# Editing a minibinder against an EthD domain-containing protein

The target was an EthD domain-containing protein from sordariomyceta.

Target sequence: MAEKQEALAELPQSSGQLIKYTVGHHRNKAVSHEEFIKWFTHEHLPLALPVFKKHNISKYTLFVTPPTINETFGAELAKIRPGWGIGGFDAVLEYWLHDLNDLKGLLTDPEWAGAVKDEDKWCDLSTSTVHIGFDTPYLLETGEVVNLPK

Starting binder sequence: SLTEKEKRRIIYKAYRKALKAVYEVNKAIKKHGKESPEAKEALRNFLKTFDEAEAVYAKYGPPLDDQSLGDLFDQLREYREELLQ

All structures and binding effects here are computed predictions, so experiments might tell a different story.

1. The first trial changed R to M at position 16, in the binder's first helix, where the arginine formed a salt bridge with the target's E119. Compared with the starting design, the predicted outcome was a gain in binding. M16 gave up the salt bridge and rested against target A113, while the binder's L19 picked up a contact with target D109. A flexible, nonpolar side chain probably suited the small alanine surface better than a charged one. This variant became the template, the base for further edits.

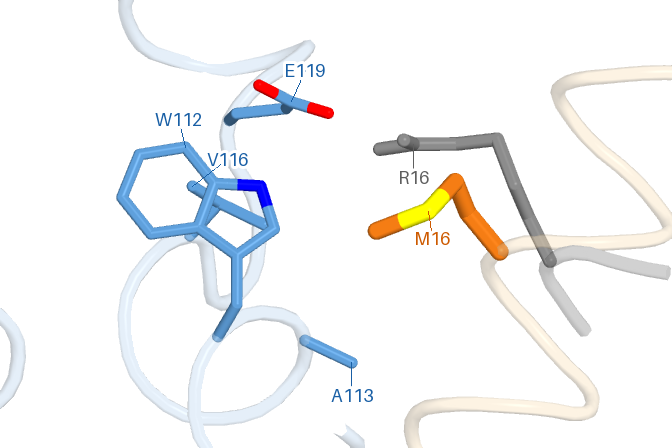
R to M at position 16 near target W112, A113, V116 and E119, with the old side chain in gray, the new one in orange and target residues in blue. Dashes in these pictures mark polar contacts in a single prediction; only those that persist from model to model count as bonds in the text.

2. Next came L to F at position 19, a first-helix site that touched target T108, D109, P110 and A113. With this edit, predicted affinity fell sharply. The variant could not be placed reliably on the target, so its contacts were uncertain. A rigid aromatic ring may have been too bulky for the space leucine filled. The template kept L19.

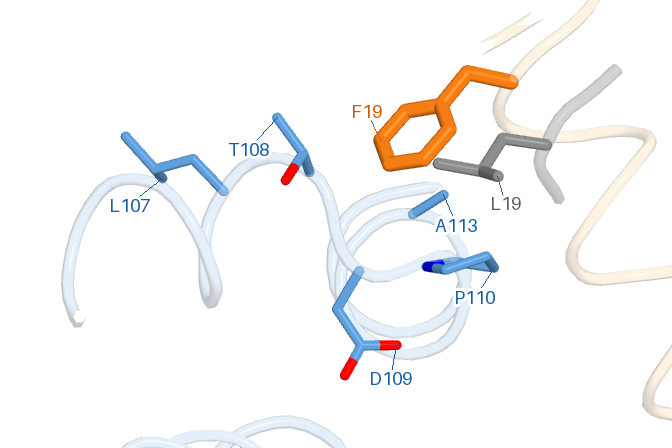
L to F at position 19, with target L107, T108, D109, P110 and A113.

3. This trial paired R to A at position 9 with Q to V at position 75. In the first helix, R9 grazed target S126, and in the third, Q75 hydrogen-bonded to target T108. The variant was predicted to be a better binder than the template. A9 had no lasting contact with the target, and V75 only brushed T108. These contacts did not explain the gain, and neither edit could be credited alone. Both were carried forward.

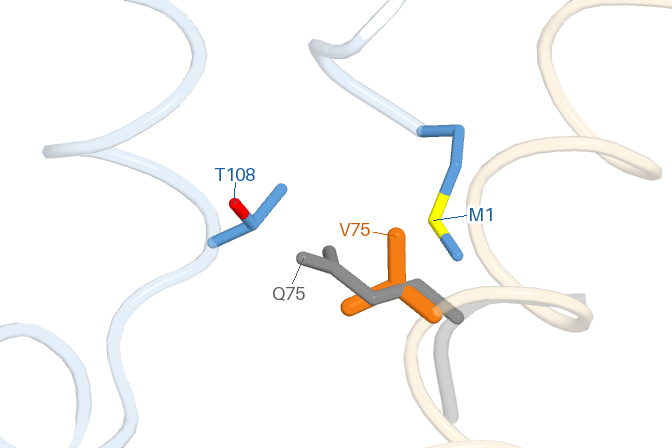
Q to V at position 75, with target M1 and T108.

4. The edit was Y to I at position 79, in the third helix. The tyrosine lay against target P110 and hydrogen-bonded to the backbone of target T108. Relative to the template, the computed result was a large loss of binding. No dependable bound arrangement emerged. Aromatic rings often sit well against proline, and the shorter, branched isoleucine probably could not supply that flat face. Y79 stayed.

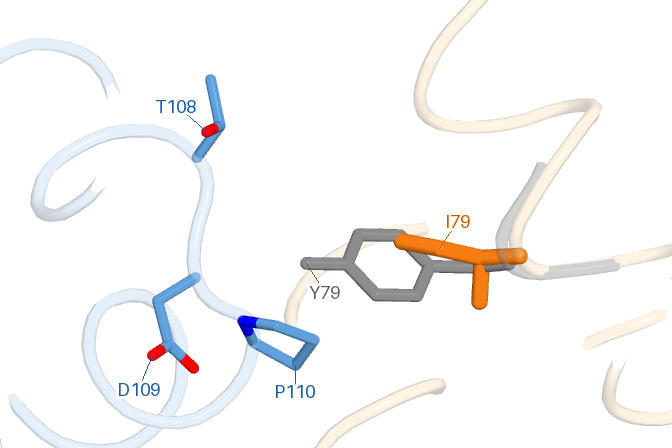
Y to I at position 79, overlaid on the earlier design's pose, with target T108, D109 and P110.

5. Back in the first helix, K to Y at position 20 replaced a lysine that leaned against the target's K117. With tyrosine there, modelled affinity climbed. Y20 spread across target A113, G114 and K117 and also formed a hydrogen bond to that lysine. Alanine and glycine leave a helix surface open, so the ring likely found room to lie close, and removing a positive charge beside K117 may have helped. Y20 joined the template.

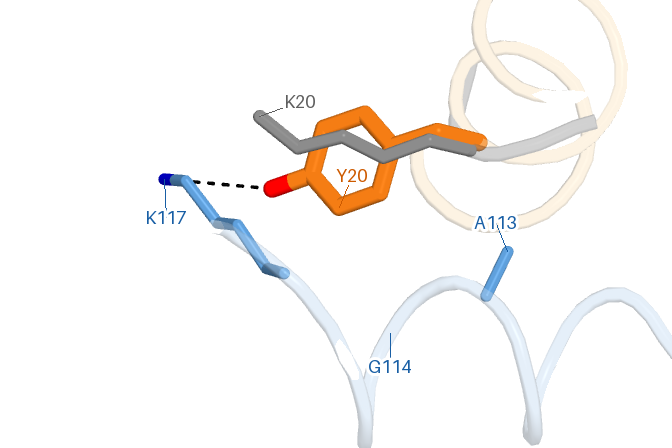
K to Y at position 20, with target A113, G114 and K117.

6. V to I at position 75 added one carbon to a third-helix side chain that only skimmed target T108. The variant was predicted to bind about as well as the template. I75 made fuller contact with the threonine, but that small amount of extra packing apparently mattered little. The template retained V75.

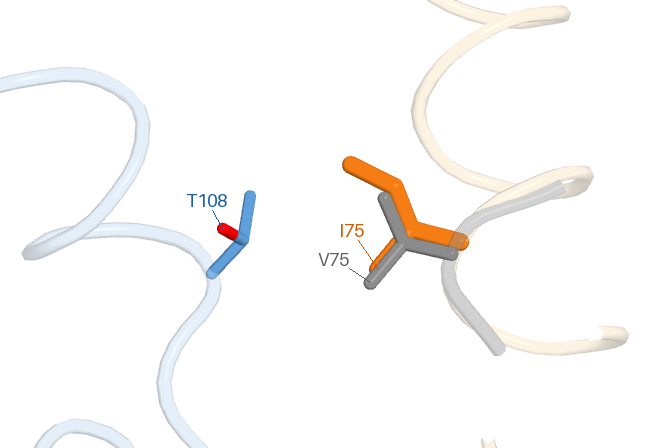
V to I at position 75, beside target T108.

7. This trial made the edit Y to T at position 20, where the ring covered target A113, G114 and K117 and the side chain hydrogen-bonded to K117. Set against the template, the predicted outcome was a loss. T20 touched only K117, without the hydrogen bond, and the binder's L19 lost its contact with target D109. Threonine also carries a hydroxyl, but it was probably too short to span the patch. Y20 was kept.

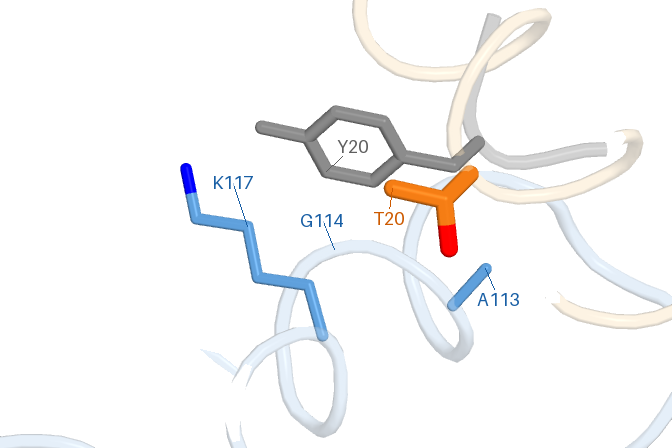
Y to T at position 20, with target A113, G114 and K117.

8. Two neighbors changed together, L to V at position 19 and Y to F at position 20. L19 sat against target T108, D109, P110 and A113, while Y20 covered target A113 and G114 and both touched and hydrogen-bonded to K117. With the pair in place, computed affinity dropped steeply. There was no trustworthy complex to inspect. Valine's shorter reach, the missing tyrosine hydroxyl or both could have been responsible. Neither edit was adopted.

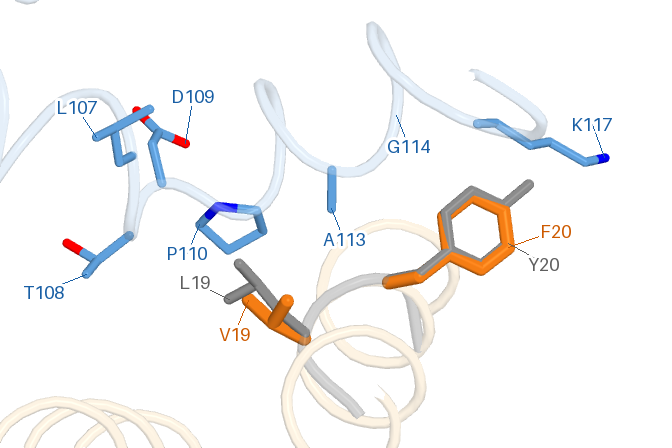
L to V at position 19 and Y to F at position 20, overlaid on the earlier design's pose, with target L107 to P110, A113, G114 and K117.

9. N to H at position 26 altered a first-helix residue that lightly touched target P110. In the predictions, this variant was roughly as good a binder as the template. H26 settled more fully against the proline, but the binder's Y79 lost its hydrogen bond to the backbone of target T108. The two changes may have offset each other, or both may have been minor. N26 remained.

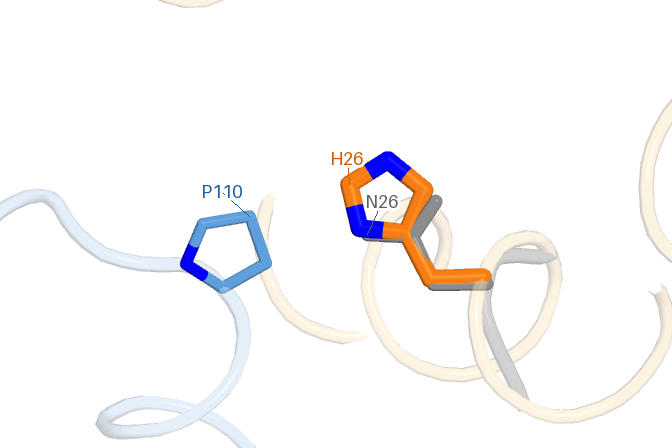
N to H at position 26, beside target P110.

10. L to M at position 19 put an unbranched side chain where leucine met target T108, D109, P110 and A113. Compared with the template, the predicted effect on binding was a wash. M19 kept only the P110 contact, and the hydrogen bond from binder Y79 to the target's T108 backbone disappeared. The reduced contacts did not account for the tie, though a pliable, nonpolar residue of about leucine's size may have been enough. The template was unchanged.

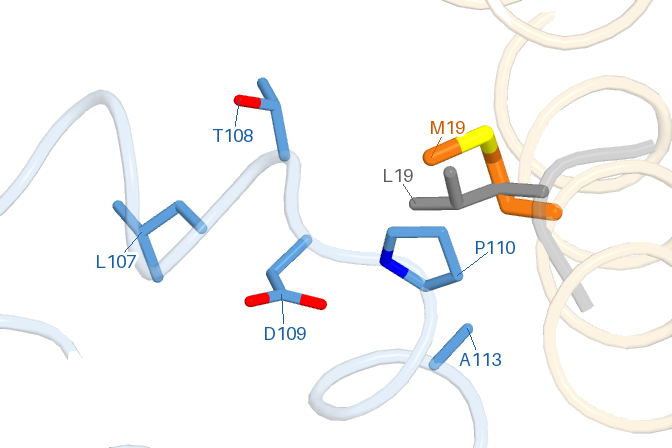
L to M at position 19, with target L107, T108, D109, P110 and A113.

11. This trial combined Y to Q at position 20 with D to Q at position 71. Y20 lay over target A113, G114 and K117, hydrogen-bonding to the last, and the third helix's D71 formed a salt bridge with target K104. With both glutamines present, expected affinity plunged. The binder's position on the target was left uncertain. Losing the ring, the negative charge or both might explain the result, but their effects could not be separated. Y20 and D71 stayed.

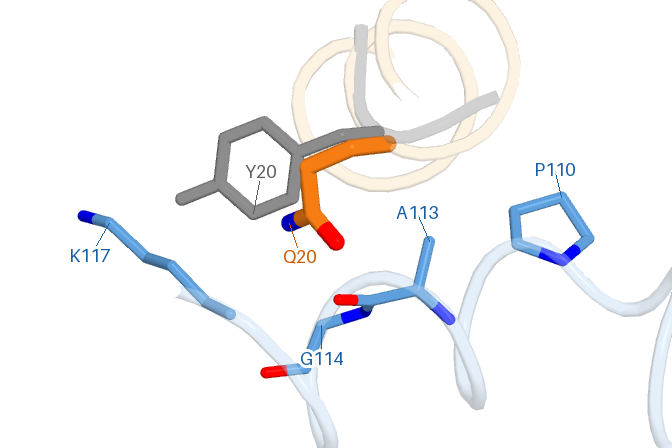
Y to Q at position 20, overlaid on the earlier design's pose, with target P110, A113, G114 and K117.

12. L to F at position 19 came up again, now on a template carrying A9, Y20 and V75. The leucine still contacted target T108, D109, P110 and A113. The variant was predicted to be a far worse binder than the template. F19 reached the same target residues, but the binder's M16 lost its hold on target A113. The larger ring may have disturbed the fit around it, a reminder that touching the same residues need not mean fitting equally well. L19 was retained.

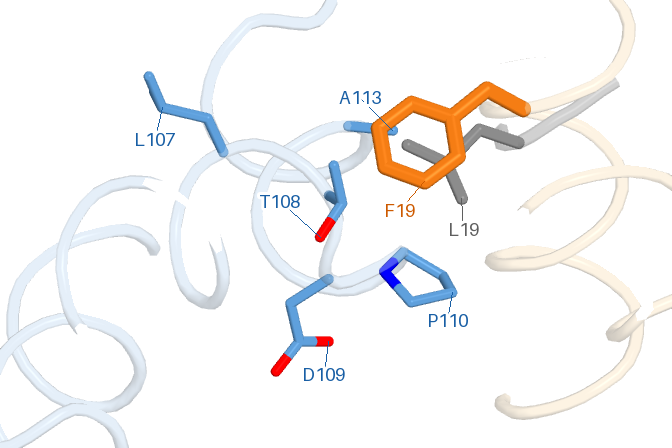
L to F at position 19, shown with target L107 to P110 and A113.

13. M to R at position 16 restored the starting residue in place of the methionine that rested on target A113. Judged against the template, the modelled outcome was a loss. R16 regained its salt bridge with target E119, but no longer lay against A113. This agreed with the first trial. Charged groups pay a price for shedding water, which may have made the salt bridge worth less than the nonpolar contact. The template kept M16.

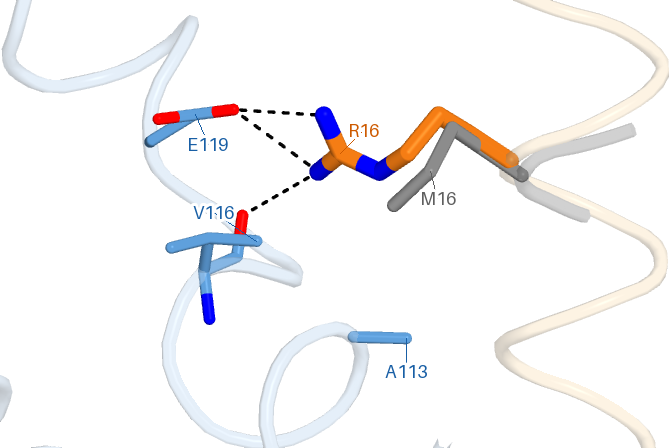
M to R at position 16, with target A113, V116 and E119.

14. The next edit, M to Y at position 16, put an aromatic residue where methionine met target A113. Here the binder's predicted affinity fell a long way. Y16 still contacted A113, so the contacts alone did not explain the drop. One possibility is that a broad, stiff ring could not adapt to the site as slender methionine did. M16 again remained.

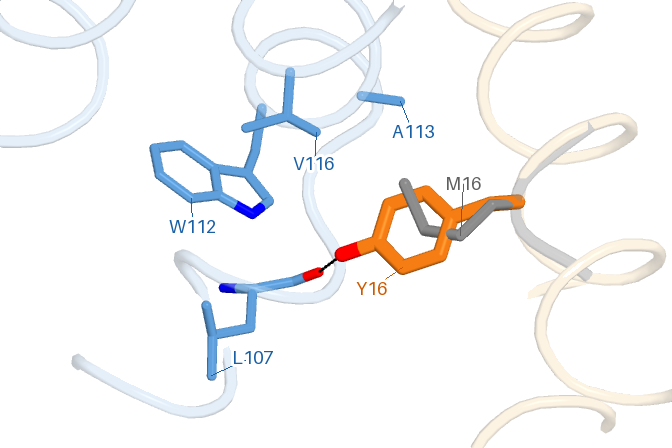
M to Y at position 16, with the old binder overlaid on the new pose, near target L107, W112, A113 and V116.

15. L to N at position 72 introduced a polar side chain at a third-helix site in glancing contact with target T108. The variant was computed to bind about as well as the template. N72 touched the threonine just as lightly, and binder Y79 lost its hydrogen bond to that residue's backbone. Position 72 seemed to contribute little with either side chain. The edit was not carried forward.

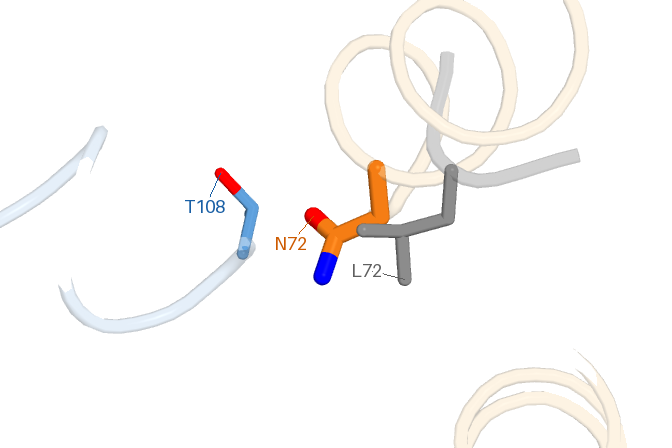
L to N at position 72, beside target T108.

16. S to F at position 68 replaced a small third-helix residue that had no consistent contact with the target. With the template as the reference, the predicted outcome was a gain. F68 nestled against target M1, K104 and L107, and the binder's Y15 gained a hydrogen bond to the backbone of L107. The ring probably reached nonpolar surface that serine could not, including the carbon stretch of the lysine. F68 entered the template.

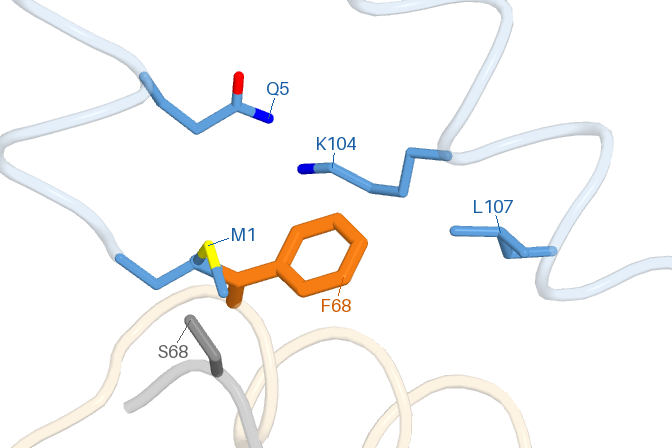
S to F at position 68, with target M1, Q5, K104 and L107.

The best design overall came from trial 16 and was predicted to bind far better than the start, with a confidently modelled interface. It carried R to A at position 9, R to M at position 16, K to Y at position 20, S to F at position 68 and Q to V at position 75.

Final binder sequence: SLTEKEKRAIIYKAYMKALYAVYEVNKAIKKHGKESPEAKEALRNFLKTFDEAEAVYAKYGPPLDDQFLGDLFDVLREYREELLQ

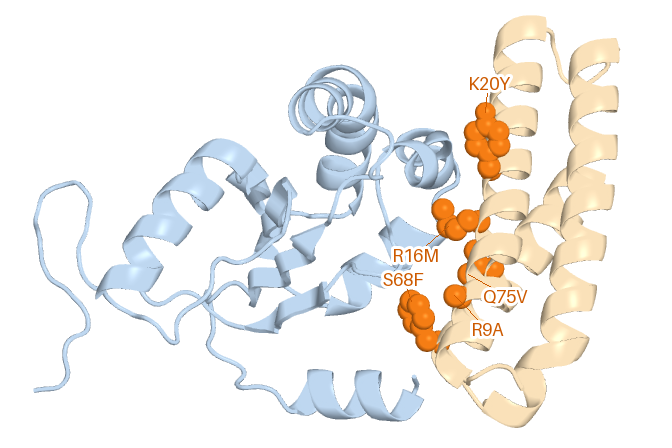
The whole final complex, with the target in pale blue, the binder in pale orange and side chains that differ from the start as orange spheres.

For this target, the predictions favored a binder that covered the stretch from K104 to K117 with well-sized nonpolar and aromatic side chains. On the binder's first helix, that meant flexible methionine at 16, leucine or methionine at 19, and tyrosine at 20 over target A113, G114 and K117. Binder V22 and Y23 also lay against target P110, and binder Y15 hydrogen-bonded to the target's backbone, though these positions were never varied.

On the third helix, the predictions favored phenylalanine at 68 and tyrosine at 79. The Y79 ring may have mattered more than its hydrogen bond, which several variants lost with little change in predicted binding. Valine and isoleucine served about equally at 75, and positions 26 and 72 tolerated the replacements tried. D71 kept its salt bridge with target K104, although its value was never isolated.

The choices to avoid, by these predictions, were arginine and especially tyrosine at 16, phenylalanine at 19, lysine or threonine at 20, and isoleucine at 79, along with the pairs V19 with F20 and Q20 with Q71. Rings were favored at 20, 68 and 79, while 16 and 19 called for slimmer nonpolar side chains.